The target is an ASCH domain-containing protein, with this sequence: MIYKAISLKQPWANLVASGKKAIETRKWKTNYRGDLVICSSKKPDIHPAGYALCIAELYHIEPMKKNHERHACIKVYPGAYSWFLKNIRPISPIIPVKGQLGIFDLKL

The starting binder is a nanobody, numbered sequentially along its chain: QVQLQESGGGLVQPGSSLRLSCAASGFEDEDAIMHWVRQAPGKGPEWVSSINYEGDDKNYATSVKGRFSISRDNPSKTLYLQMNSLRPEDSAVYYCARFGVGPPGTPGLYFFYRGQGTQVTVSS

Here is the predicted structure of the unmutated complex.
Amino acid sequence: MIYKAISLKQPWANLVASGKKAIETRKWKTNYRGDLVICSSKKPDIHPAGYALCIAELYHIEPMKKNHERHACIKVYPGAYSWFLKNIRPISPIIPVKGQLGIFDLKL
Amino acid sequence: QVQLQESGGGLVQPGSSLRLSCAASGFEDEDAIMHWVRQAPGKGPEWVSSINYEGDDKNYATSVKGRFSISRDNPSKTLYLQMNSLRPEDSAVYYCARFGVGPPGTPGLYFFYRGQGTQVTVSS
């Protein structure tokens, strides 16, 4: 099965999987909406690093606002877009992956 | 110590209802997404449903949508699954689950916790 995926550095990937981080932030946006496999980057080496952790639904993107900070787990910064996530589904057991920049195709 | 304890399973006929409960204790971060996962004999685990802390993001596998309802009572740290119109293919051990940090004093460790499960058997 081929999925769209995105890499996050830890601890941010863990925060998405747990549900504390319902907003990812990037300085770029996309027209893509739908499922994203959330992968942890290999660096920093904070467990689990280099794995596919969960699937989240990307349903909305807009410029980041101050009231997004709680669910983004980060302070607003210039040029940021808030990527709204819902419908978190675990990948268990987690799967080793090689991440890429941006949105990429991942075969699971 | 962290603990998840499921209850409410049983042997029922097709078309019946059951309500599962899960008691959570010992977690420092009480606001995690809670999940129901099930596993039938000889099969891998299947995600069934999830609910976020606020209760406004409830999601279901397509196989149970319209028949199962997830809820949580945050003050009592209890997760529920109402299962209606049960079918033989719903027979499985049902687990509640969540992500969390590892043992105290090990920041950055991460685990997917589940309880011992409760058996649901649907047969004529």

All structures and effects described here come from comparing computed models, and none has been measured.

What happens when the binder takes two mutations, D to E at position 31 in CDR1 and F to R at position 111 in CDR3?

Predicted affinity increases greatly, and this variant becomes the reference, the design that later mutations build on and are compared with. The contacts do not readily explain the gain. D31 forms a salt bridge with target K20, whereas the longer E31 only grazes target S18, K20 and R70, and position 111 has no lasting contact before or after. Nearby, binder F99 trades target P90 for N14, F112 gains target I91, and I33 stops resting against target S18. Neither mutation can be credited alone.

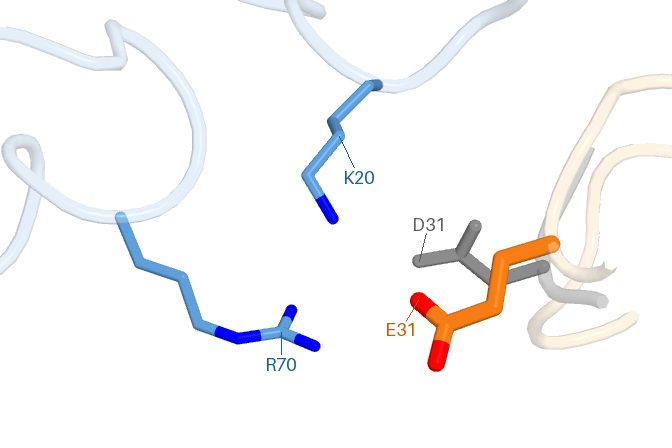
D to E at position 31 is shown near target K20 and R70, with the old side chain gray, the new one orange and target residues blue. Each close-up shows one of several predicted models, with close polar atoms joined by dashes; the text counts only contacts that most of the models share.

How does D to Q at position 57, in CDR2, fare?

It is predicted to be deleterious. D57 lies against target K86 and hydrogen-bonds to the backbone of target N87, while Q57 loses that bond and only brushes target Y59 and K86. A negative charge probably suits this spot beside a lysine better than a neutral amide does.

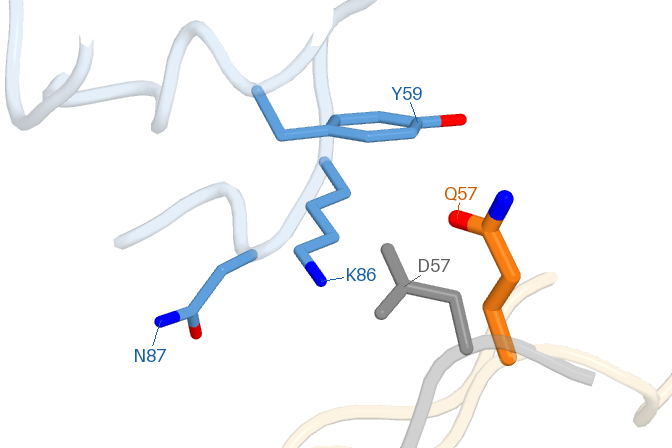
D to Q at position 57, with target Y59, K86 and N87.

What about D to L at position 57 together with F to N at position 112, in CDR3?

The modelled interface deteriorates sharply, and the binder can no longer be placed reliably. Leucine cannot supply the charge or hydrogen bond of D57, and the small, polar asparagine replaces a ring that covers target P90, I91 and S92. Either loss could be responsible.

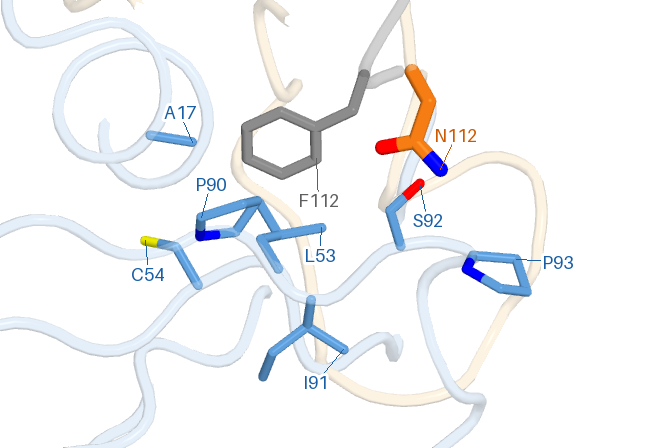
F to N at position 112, overlaid on the reference pose near target P90, I91 and S92.

What follows from I to S at position 33, in CDR1, with F to L at position 112?

Predicted affinity decreases greatly. S33 keeps the backbone-to-backbone hydrogen bond with target S18 but gives up the isoleucine's contacts with target G19 and I88. L112 reaches only target P90, and binder F99 switches from target N14 to P90. Both new side chains are smaller, so lost nonpolar coverage is a likely cause, though their shares cannot be separated.

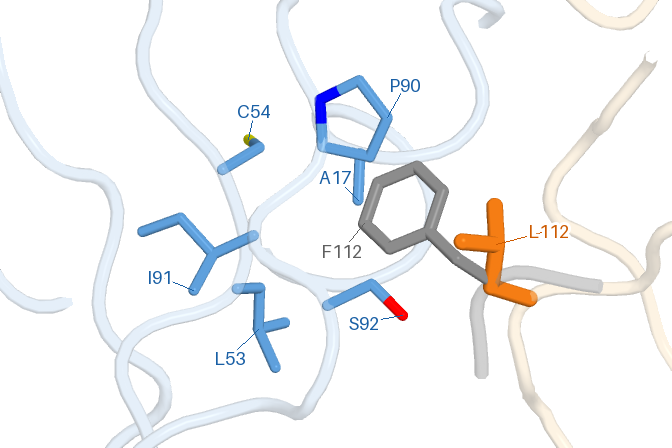
F to L at position 112, with target P90, I91 and S92.

How does the complex respond to N to L at position 59, in CDR2, and F to Y at position 99, in CDR3?

The pair is predicted to destabilize it severely, leaving no dependable binding geometry. In the reference, N59 touches target N87 and F99 rests on target N14, A17 and S18. Leucine removes a polar amide, and tyrosine adds a hydroxyl that may be hard to bury, but either explanation is conjecture.

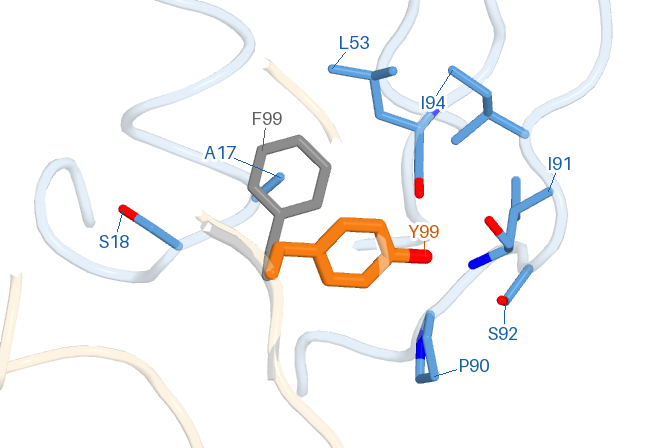
F to Y at position 99, overlaid on the reference pose near target A17, S18 and P90.

What if F to L at position 99 is combined with F to I at position 112?

This is predicted to be strongly deleterious. L99 keeps target A17 and S18 but loses N14, and I112 merely skims target S92. The binder shifts, and its framework residue W47 leaves target R89 and P90. New hydrogen bonds, from E54 to target H71 and from N59 to target N87, do not make up the difference. Hydrophobicity alone seems insufficient to replace the two rings.

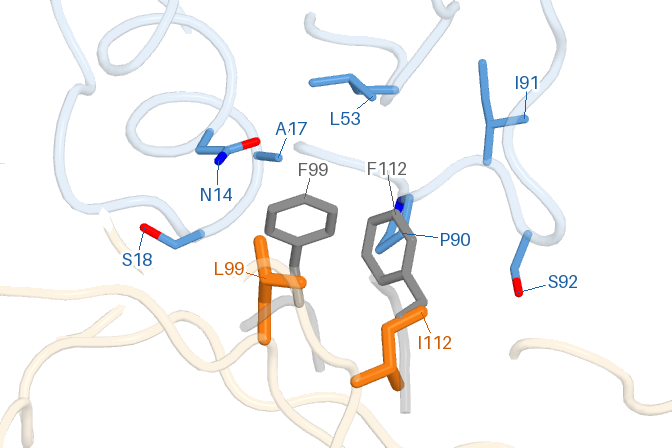
F to L at position 99 and F to I at position 112, with target N14, A17, S18, P90 and S92.

What does N to Y at position 59 do on its own?

Predicted affinity falls steeply. Binder Y59 makes no persistent contact where the asparagine touched target N87, and the nanobody docks differently. The original arrangement may have no room for a bulky ring here.

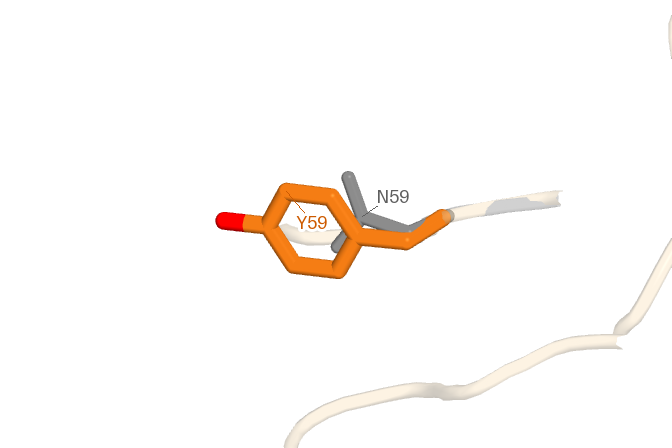
N to Y at position 59, with the previous binder overlaid on the new pose.

And A to S at position 32, in CDR1?

The modelled interface deteriorates. A32 hardly reaches target S18, whereas serine hydrogen-bonds to its backbone, and binder F112 loses target I91. These contacts leave the decline unexplained, although the new bond may not repay the cost of taking a hydroxyl out of water.

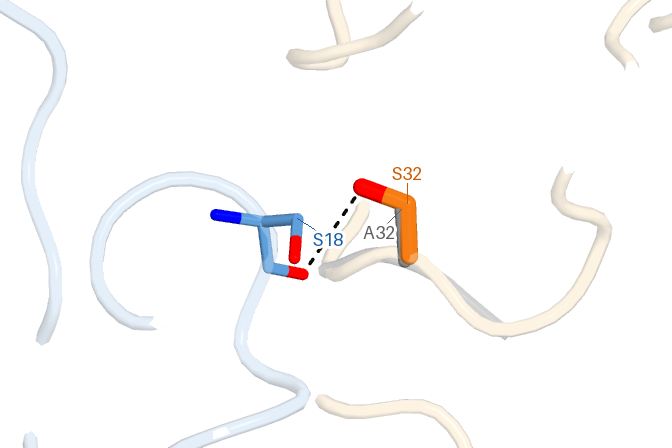
A to S at position 32, with target S18.

How does A to V at position 32 compare with the reference?

It is predicted to be neutral, so alanine stays. Valine sits more fully against target S18, while binder F112 again loses target I91. A small nonpolar side chain appears to be tolerated here, with no evident reward for the extra contact.

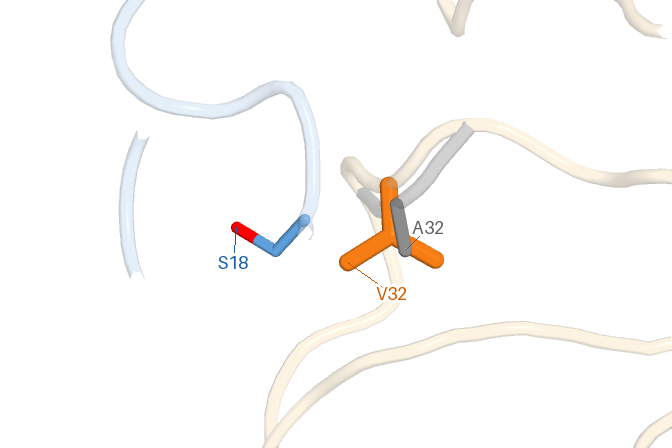
A to V at position 32, beside target S18.

What comes of L to M at position 109, in CDR3?

Predicted affinity is essentially unchanged, and leucine is retained. Both side chains lean on target H47, which suggests that either nonpolar shape serves. Binder W47 loses target P90 and binder F112 loses target I91, without an apparent net cost.

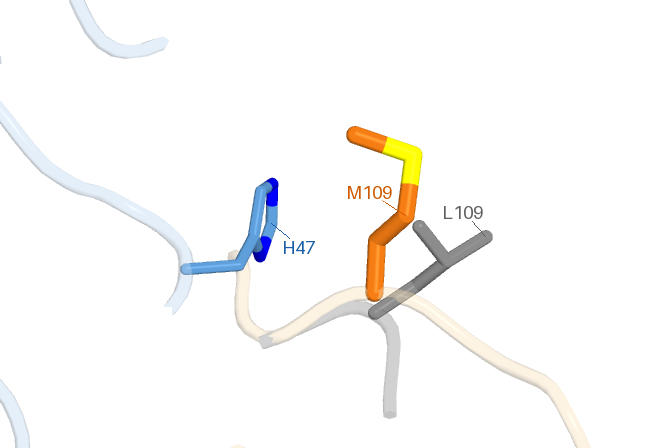
L to M at position 109, with target H47.

What is the effect of D to Y at position 29, in CDR1, alongside F to L at position 112?

The combination is predicted to be highly destabilizing, and the binder's placement becomes uncertain. D29 has only glancing contact with target S18 and K20, while F112 spans target P90 to S92. Other rounds that replace F112 also fare badly, which casts suspicion on losing the ring, but each includes a second mutation.

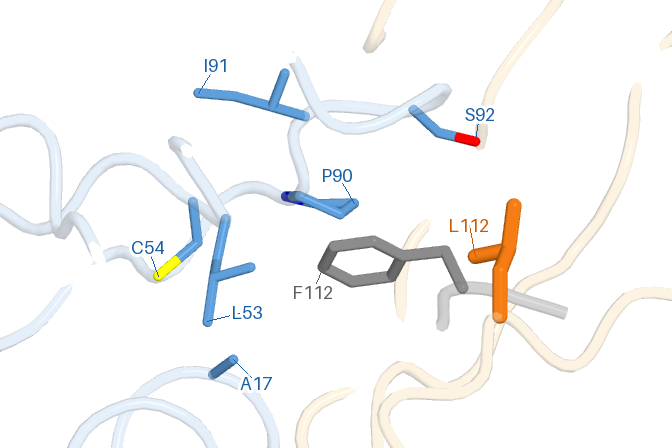
F to L at position 112, near target A17, L53 and P90 to S92.

Where does F to V at position 99 lead?

Predicted affinity decreases. Valine still touches target A17 and S18 but not N14. Binder W47 loses target R89 and P90 and F112 loses target I91, although Y110 picks up target P48 and I94. W47 also comes away in the round containing L99, so the phenyl ring may help seat the surrounding interface.

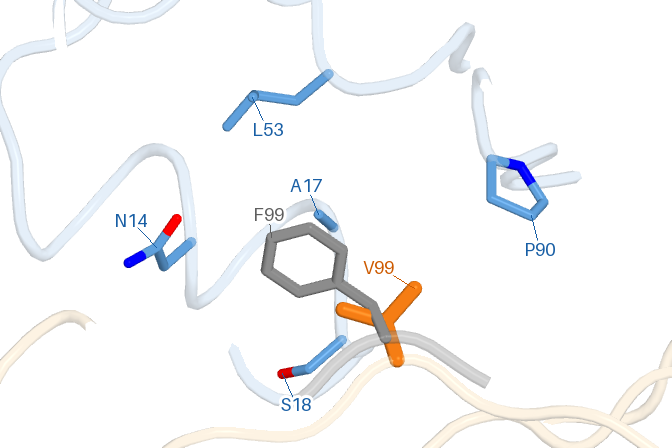
F to V at position 99, with target N14, A17, S18 and P90.

What does Y to F at position 110, in CDR3, bring?

The modelled interface improves, and this variant becomes the reference. Tyrosine contacts target N14, whereas phenylalanine settles against target N14, A17, S18 and P48. Removing the hydroxyl plausibly lets the ring fit more closely into this partly nonpolar patch. Binder I33 regains its packing against target S18, F99 returns from target N14 to P90, and F112 lets go of target I91, a contact that therefore looks dispensable.

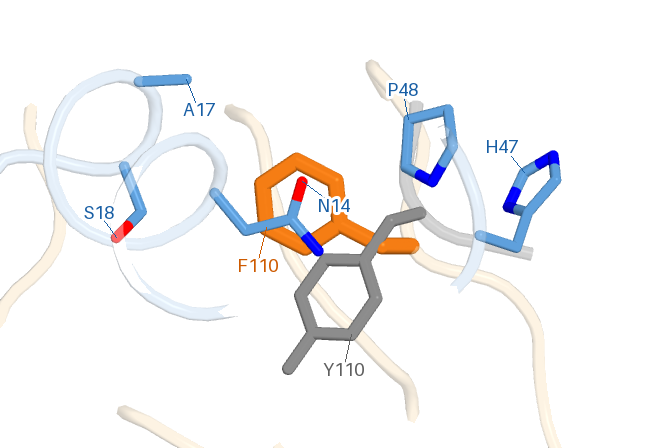
Y to F at position 110, with target N14, A17, S18, H47 and P48.

How do A to E at position 32 and L to Y at position 109 perform together?

They are predicted to be strongly deleterious. E32 touches and hydrogen-bonds to target S18, and Y109 keeps the contact with target H47 while adding a hydrogen bond to it. The contacts thus fail to account for the result. Partly burying a charge at position 32 is one possible cost, but the tyrosine could also be at fault.

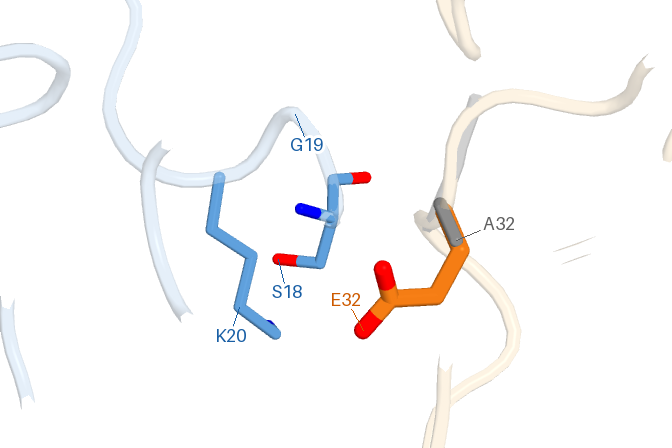
A to E at position 32, with target S18, G19 and K20.

What happens with D to E at position 57?

The modelled interface is about as good as before, and aspartate stays. Glutamate preserves both the contact with target K86 and the hydrogen bond to the backbone of target N87, though binder H35 loses target P90. The carboxylate seems to matter more than the length of the side chain.

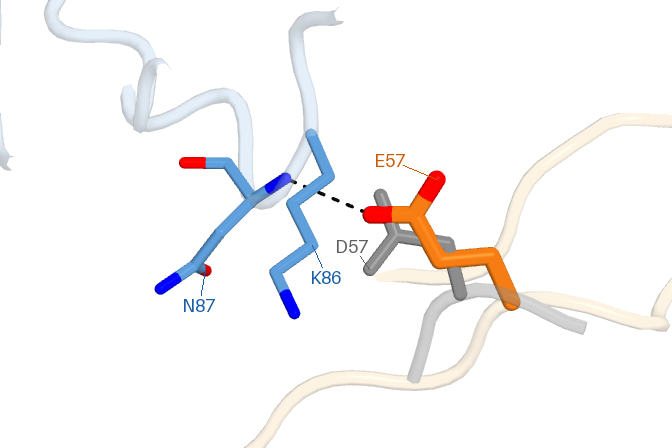
D to E at position 57, with target K86 and N87.

And H to M at position 35, in CDR1, paired with D to L at position 57?

Predicted affinity drops sharply, and no trustworthy arrangement of the complex emerges. Methionine replaces a ring that rests on target P90, while leucine again removes the acid beside target K86. The result fits a preference for an acid at position 57, but leaves the separate importance of H35 open.

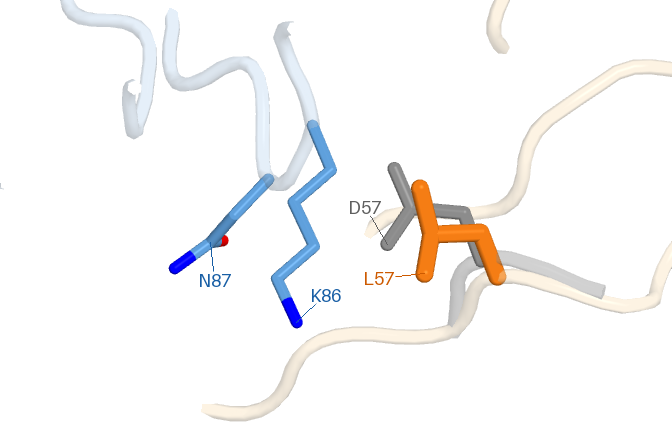
D to L at position 57, overlaid on the reference pose near target K86 and N87.

How does D to Y at position 57 turn out?

It is predicted to destabilize the complex greatly. Tyrosine still lies against target K86 but loses the hydrogen bond to the backbone of target N87. Binder S50 gains a bond to the backbone of target I88, while F99 loses target S18. Touching the lysine is apparently not enough, since among the replacements tried here only the acidic one holds level.

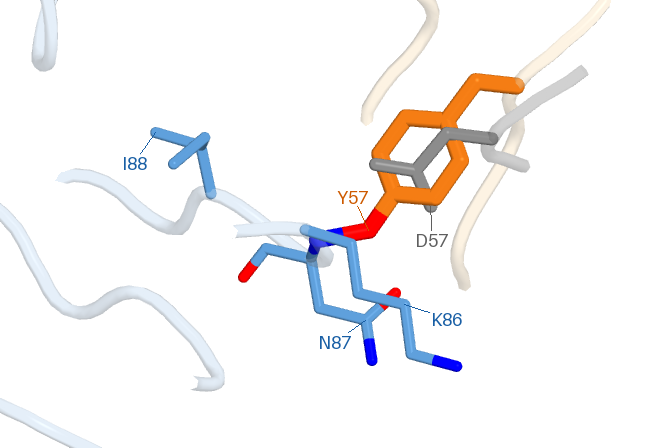
D to Y at position 57, with target K86, N87 and I88.

Which design comes out best overall?

It carries D to E at position 31, Y to F at position 110 and F to R at position 111. Its predicted affinity is far above that of the starting nanobody, and its interface is modelled with confidence, with binder E31 now forming a salt bridge to target R70.

Its sequence is: QVQLQESGGGLVQPGSSLRLSCAASGFEDEEAIMHWVRQAPGKGPEWVSSINYEGDDKNYATSVKGRFSISRDNPSKTLYLQMNSLRPEDSAVYYCARFGVGPPGTPGLFRFYRGQGTQVTVSS

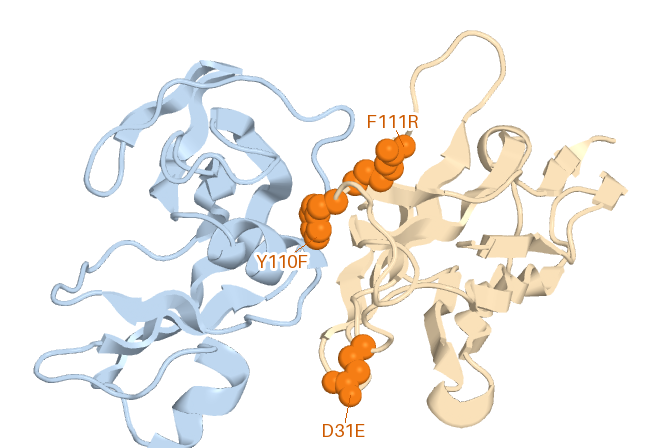
The whole final complex, with the target pale blue, the binder pale orange and the side chains that differ from the start as orange spheres.

What, then, does this target want from a binder?

The predictions favor phenyl rings in CDR3: F99 over target A17, S18 and P90, F110 over target N14, A17, S18 and P48, and F112 over target P90 and S92. Around them, binder I33 adds a backbone hydrogen bond to target S18 and nonpolar bulk against target G19 and I88, while binder H35 and W47 flank target P90. Support for I33, H35 and F112 comes only from paired mutations, and W47 is untested.

Among the polar positions, the models favor an acid at 57 beside target K86 and N87, the compact asparagine at 59, and E31 together with R111. Position 32 accepts alanine or valine, and position 109 leucine or methionine.

They disfavor replacing the CDR3 rings with smaller side chains, removing the charge at 57, and placing a large ring at 59 or a polar group at 32. An added hydrogen bond is a poor guide by itself, since several variants gain one while predicted affinity decreases.